Side-chain changes in a nanobody against archaeal ribosomal protein L30e

This site on the archaeal 50S ribosomal protein L30e poses a problem of mixed chemistry. Along one helix, aspartates and basic residues lie close to a tyrosine and a leucine, while the neighbouring strands and N-terminus add further charges and exposed backbone. A binder has to cover the nonpolar patches while finding partners for charges of both signs.

The target sequence is: MDISVKIKKAETNGNLIIGLNSVMVAVRQGNLSDVILSSNCPGNIRDDVTYTAKLSKVPVADFDGDSSDLGEICRKPFNISVLGLSEKKA

The starting design, a 122-residue nanobody, is: QVQLQESGGGLVQAGGSLRLSCAVSGSTFGINTMDWYRQAPGKQRELVASLTSSGRGIYADSVKGRFTITRDNAKNTVYLQMNSLKPEDTAVYYCHADRIRRSLDEPPIEYWGQGTQVTVSS

Numbering is sequential along each chain and follows no antibody scheme. All structures and effects on binding are a prediction model's estimates, presumably reasonable, and none has been measured.

In the starting model, the nanobody's CDR2 and framework residues L47 and A60 lie along the target helix carrying D47, Y51 and K54. CDR1 meets R46 and K54 on that helix, and CDR3 reaches across to the target's D34, D62 and N-terminus. Each round makes one change to the nanobody and compares it with the parent, the best design so far.

Round 1 tests R101->W in CDR3. The arginine forms a salt bridge with the target's D34, rests against A61 and pairs its backbone with that of D62. The variant ranks worse, and the model cannot place it reliably on the target. Tryptophan offers nonpolar surface but no charge, so the likely cost is the lost pairing with D34.

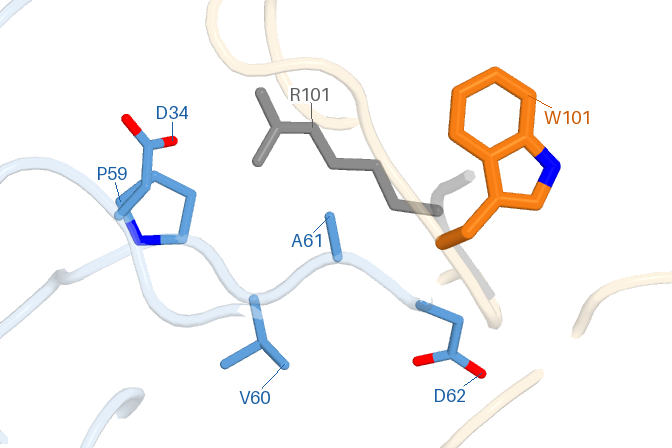
R101->W overlaid on the parent's pose near D34, A61 and D62, with the old side chain gray, the new one orange and target residues blue. Each close-up shows one of several predicted models, with close polar atoms joined by dashes; the description keeps to bonds found in a majority of the models.

Round 2 makes L104->E, replacing a CDR3 leucine that nestles among the target's I3, K6 and D34. This is expected to reduce affinity, and no dependable pose emerges. Glutamate probably fits poorly because it brings a negative charge next to both a nonpolar isoleucine and an aspartate.

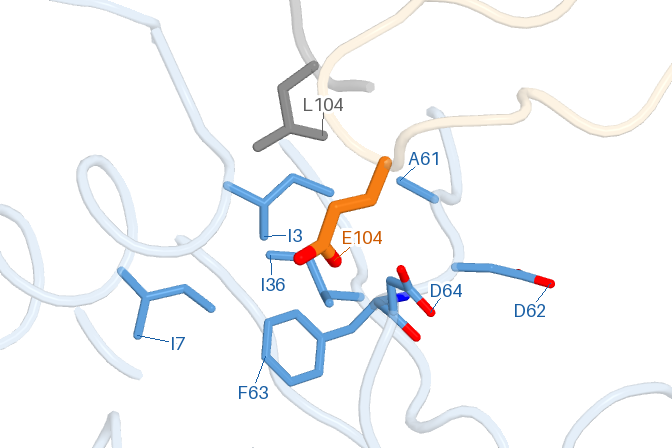
L104->E overlaid on the parent's pose, with target residues including I3, I36 and D62.

In round 3, R101->N again replaces the arginine that pairs with the target's D34. The design ranks worse, with its placement uncertain. Asparagine can form hydrogen bonds, but it is short and neutral, which suggests that polarity alone cannot substitute for arginine's reach and charge.

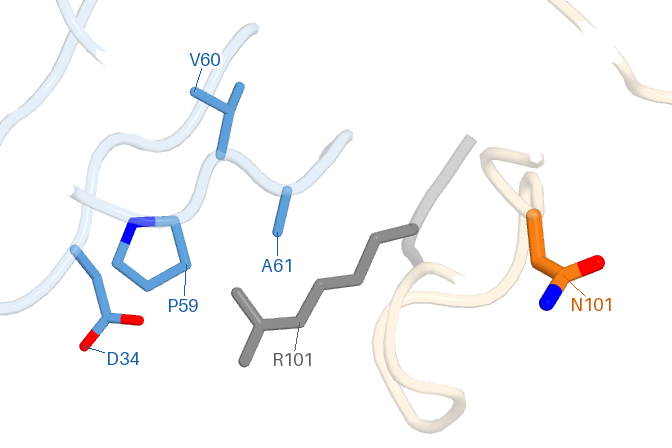
R101->N overlaid on the parent's pose beside target residues D34, P59, V60 and A61.

Round 4 introduces D105->G in CDR3. The aspartate lies against the target's M1, hydrogen-bonds to its backbone and forms a salt bridge with K6. Affinity is expected to fall, and the model settles on no clear arrangement. Glycine removes the carboxylate that holds the target's N-terminal segment and may also loosen the loop.

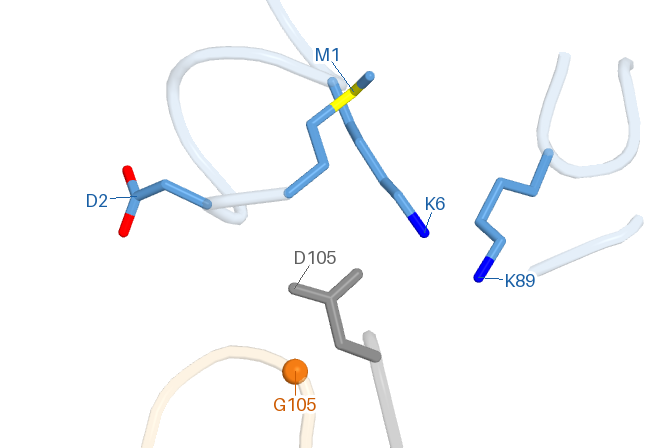
D105->G overlaid on the parent's pose near the target's M1, D2 and K6.

Round 5 turns to CDR2 with T52->R, where threonine touches the target's D47 and hydrogen-bonds to it. The result ranks worse and lacks a trustworthy pose. A positive charge might seem to suit D47, but this position sits close against the helix and presumably has no room for so long a side chain.

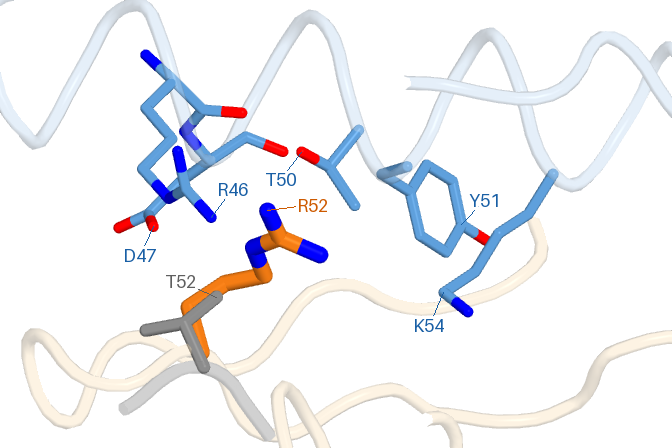
T52->R overlaid on the parent's pose beside the target's R46, D47 and Y51.

In round 6, T33->Y replaces a CDR1 threonine that leans on the target's K54 and hydrogen-bonds to it. The change is expected to reduce affinity, and the complex is left poorly defined. Tyrosine keeps a hydroxyl but carries it much farther out on a bulky ring, probably beyond where the lysine can use it.

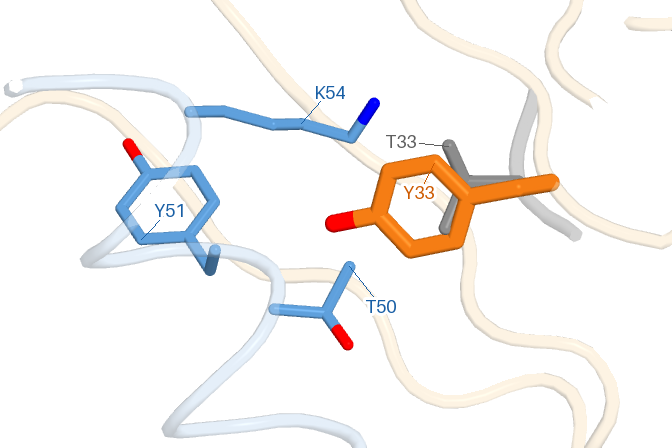
T33->Y overlaid on the parent's pose near the target's T50, Y51 and K54.

Round 7 tests S50->Q in CDR2, where serine sits against the target's Y51. The variant ranks better and becomes the parent. Glutamine also lies against Y51, while the nanobody's T33 loses its close packing with K54 and its T52 loses the hydrogen bond to D47. The longer side chain may fill the space beside the tyrosine more fully, but the contacts alone do not explain the gain.

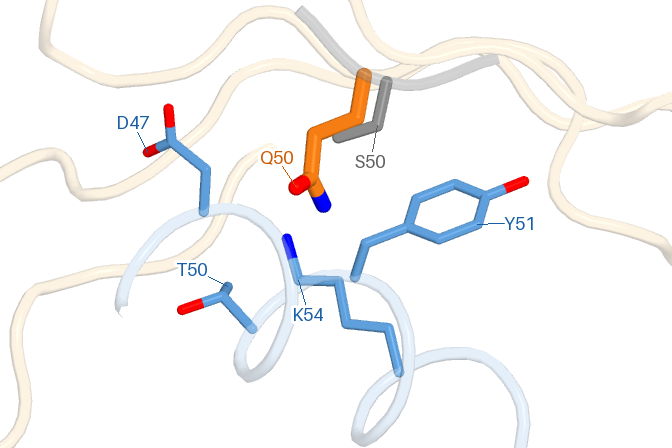
S50->Q beside the target's D47, T50, Y51 and K54.

Round 8 makes R101->M. In the new parent, this arginine retains its links to the target's D34, A61 and D62 and also touches P59. Affinity is expected to drop sharply, and no reliable pose is found. Methionine preserves much of the length and flexibility, so together with tryptophan and asparagine it points to the missing positive charge.

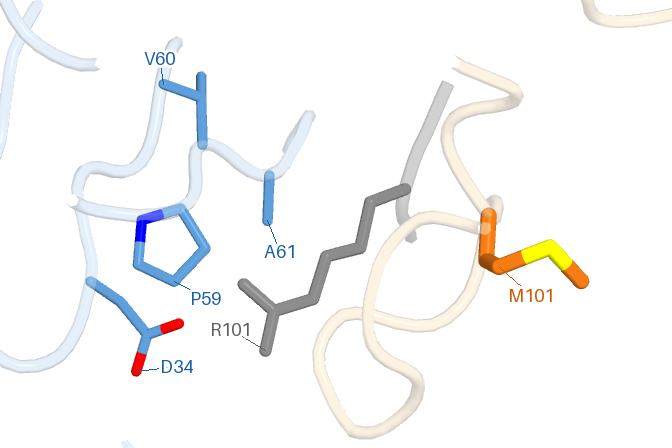
R101->M overlaid on the parent's pose near the target's D34, P59, V60 and A61.

Round 9 introduces H96->D at the base of CDR3, where histidine only grazes the target's K54. This ranks far worse, and the model cannot position the binder with confidence. So slight a contact does not account for the result. One possibility is that another carboxylate near the nanobody's D35 and D98 unsettles the loop's base.

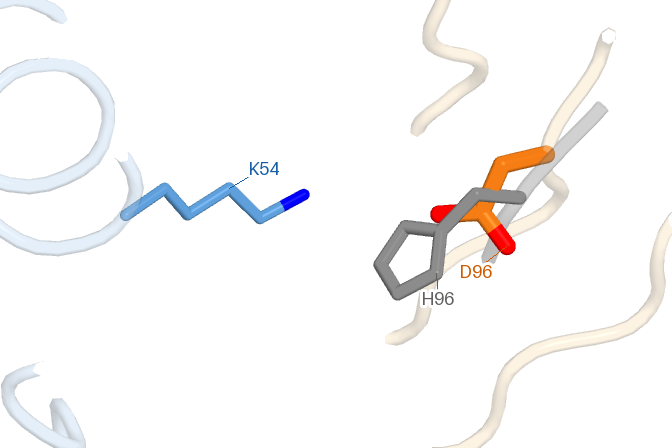
H96->D with the target's K54.

In round 10, S103->M replaces a CDR3 serine that just brushes the target's M1 and I3. A large reduction in affinity is expected, and the pose becomes uncertain. Although those neighbours are nonpolar, the loop may need a small or polar residue here to keep its shape.

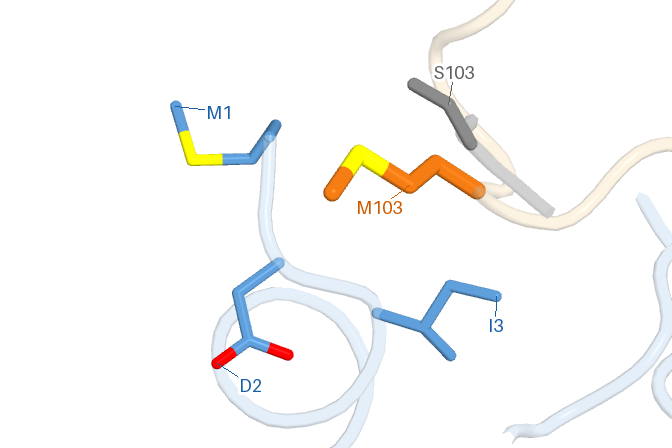
S103->M overlaid on the parent's pose near the target's M1, D2 and I3.

Round 11 tests D98->S, at a CDR3 aspartate that forms a salt bridge with the target's K54. The variant ranks worse and has no well-defined placement. Serine cannot supply the charge, which may matter either for the lysine or for the loop's own conformation.

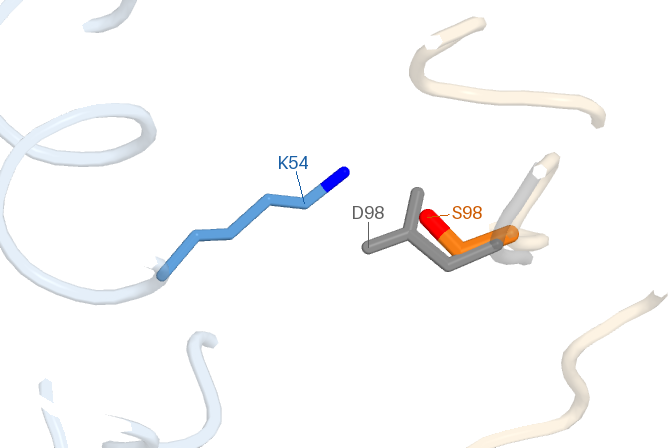
D98->S with the target's K54.

Round 12 makes R102->K in CDR3, where arginine lies against the target's D62. The change is expected to reduce affinity greatly, and the model gives no dependable complex. Because the charge is preserved, the difference plausibly lies in arginine's broad, flat guanidinium group, though the parent's contact says little about why.

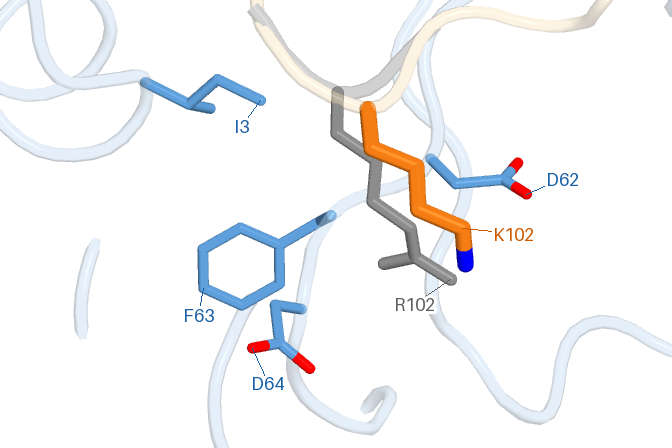
R102->K near the target's I3, D62, F63 and D64.

Round 13 introduces T33->I, removing the CDR1 hydroxyl that hydrogen-bonds to the target's K54. It ranks worse than the parent. The nanobody adopts a different pose, in which the isoleucine touches the target's E72. Isoleucine is branched like threonine but nonpolar, so this and the tyrosine variant suggest that the original pose favors a short polar side chain.

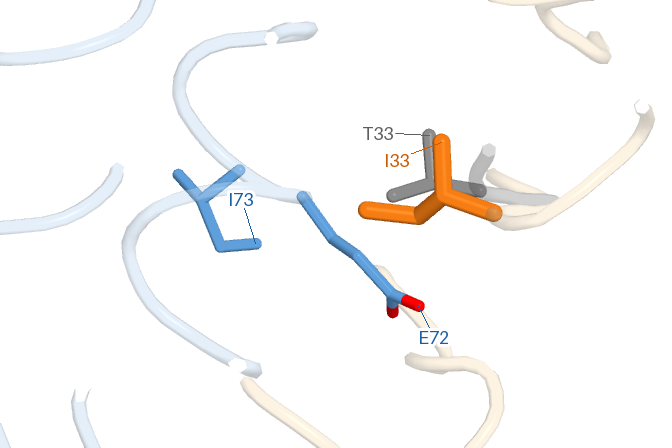
T33->I near the target's E72 and I73, with the parent laid onto the variant's pose.

In round 14, S103->V revisits the serine at the fringe of the target's M1 and I3. The design ranks far worse, without a credible pose. Valine is smaller than methionine, yet both are larger and less polar than serine. Loop geometry remains a plausible cause, since there is little direct contact to lose.

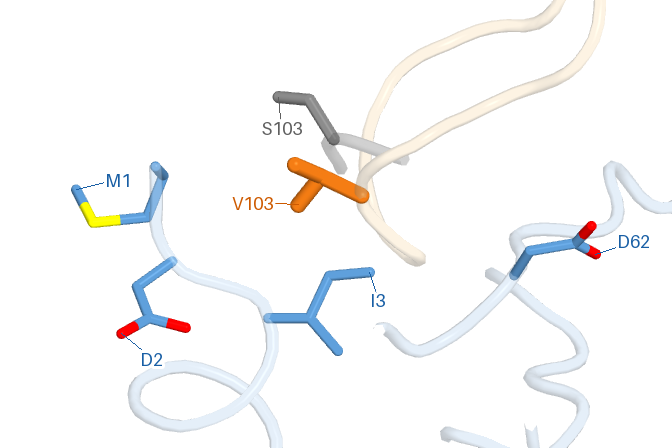
S103->V overlaid on the parent's pose near the target's M1, D2, I3 and D62.

Round 15 tests L104->V, shortening the side chain that rests among the target's I3, K6 and D34. Affinity is expected to fall steeply, and the binder's position is unresolved. Taken with the glutamate variant, this suggests that the spot needs both nonpolar character and leucine's reach.

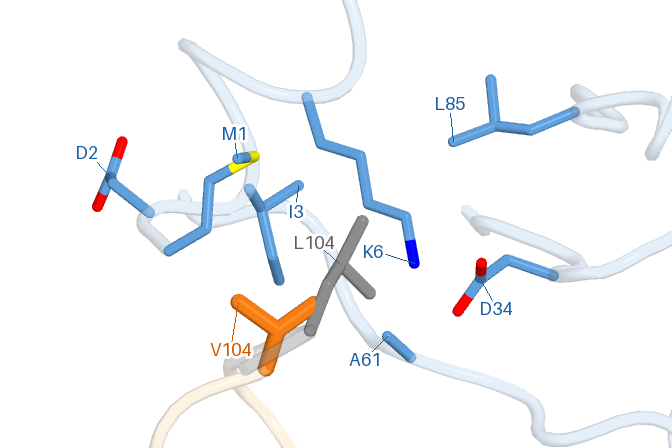
L104->V among target residues including I3, K6, D34 and L85.

Round 16 makes P108->K, replacing a CDR3 proline that sits against the target's P59. The variant ranks about the same, so the parent is retained. The lysine makes no lasting contact with the target, which implies that touching P59 from this position contributes little.

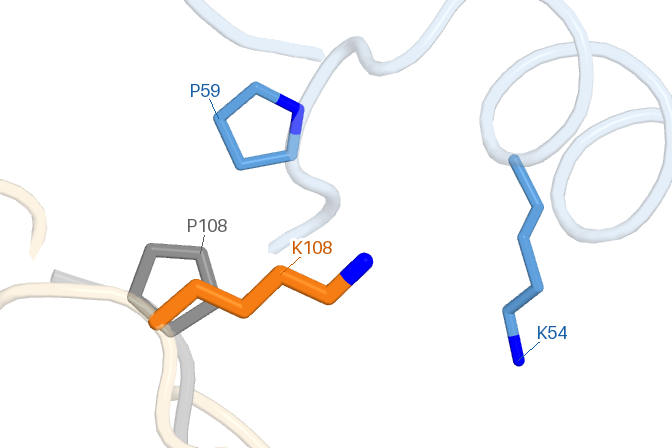
P108->K with the target's K54 and P59.

Round 17 replaces the same proline, the neighbour of the target's P59, with P108->G. This ranks far worse and yields no reliable placement. Since lysine gives up the contact without penalty, the likelier cause is glycine's backbone freedom, which could let CDR3 stray from its binding shape.

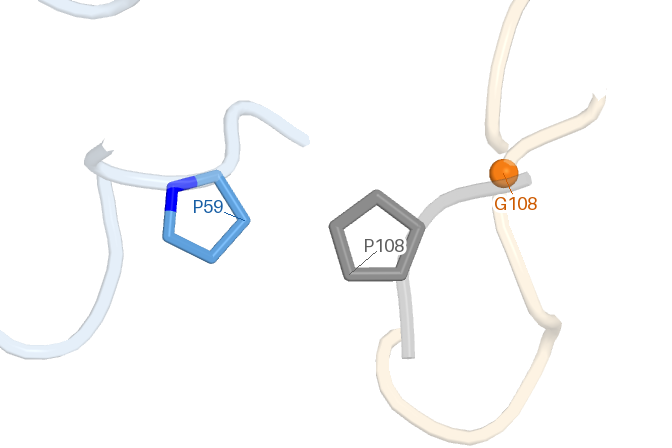
P108->G with the target's P59.

Round 18 introduces S54->R in CDR2, where the parent's serine makes only marginal contact with the target's D47. The change is expected to enhance affinity and is carried forward alongside Q50. The arginine forms a salt bridge with D47 and lies against the target's G43, and the nanobody's R56 now also touches D47. Unlike position 52, this position apparently has room for a long side chain to reach the aspartate.

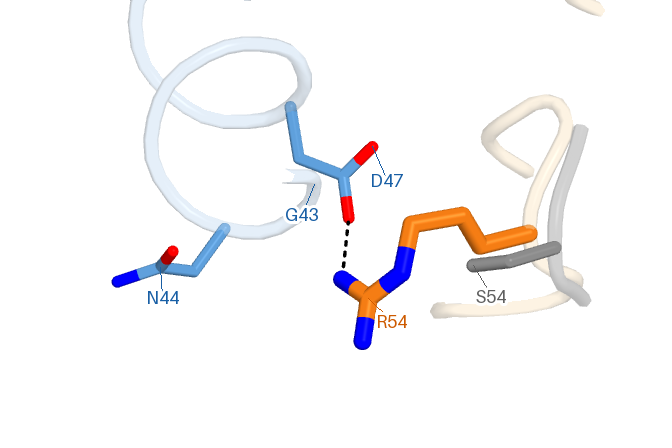
S54->R beside the target's G43, N44 and D47.

In round 19, T52->S removes a methyl group from the CDR2 threonine, which touches the target's D47 but no longer hydrogen-bonds to it. The variant ranks far better and becomes the parent. Serine restores that hydrogen bond, and the nanobody's Q50 gains hydrogen bonds to the target's K54 and to the backbone of D47 and Y51. The salt bridge from D98 to K54 is lost. The smaller residue probably lets CDR2 settle against the helix, consistent with the poorer ranking of arginine here.

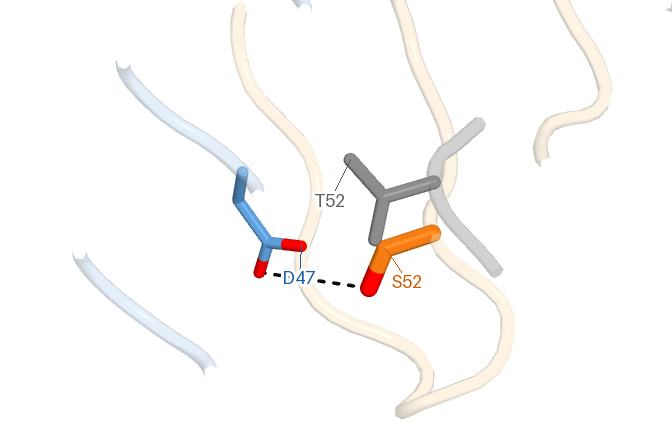
T52->S with the target's D47.

The best design overall combines S50->Q, S54->R and T52->S. It ranks far better than the start, and its interface is predicted with confidence.

Its sequence is: QVQLQESGGGLVQAGGSLRLSCAVSGSTFGINTMDWYRQAPGKQRELVAQLSSRGRGIYADSVKGRFTITRDNAKNTVYLQMNSLKPEDTAVYYCHADRIRRSLDEPPIEYWGQGTQVTVSS

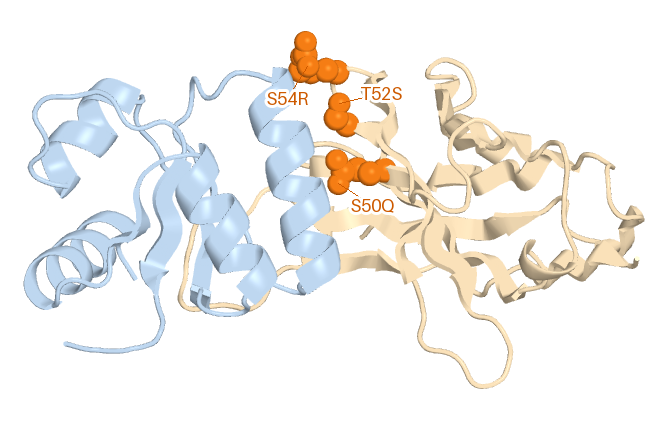
The whole final complex, with the target pale blue, the binder pale orange and the side chains that differ from the start as orange spheres.

Along the target's helix, the predictions favor a close-fitting, polar CDR2. The target's D47 is best served by a small hydroxyl residue at nanobody position 52 and arginine at 54, with R56 bridging to both D47 and D48. The target's Y51 is covered by the nanobody's L47, Q50 and I58, while its K54 finds polar partners in T33, D35 and Q50. The nanobody's D98 is preferred to serine where tested, although its salt bridge is absent from the final model.

At the strands and N-terminus, the predictions favor the original CDR3: arginine at 101 for the target's D34, arginine at 102 beside D62, leucine at 104 against I3 and aspartate at 105 for M1 and K6. They argue against bulk at 52, large or nonpolar residues at 33 and 103, aspartate at 96, and glycine at 105 or 108. Even the conservative swaps R102->K and L104->V are expected to reduce affinity greatly, so this target appears to select for side-chain shape as well as charge.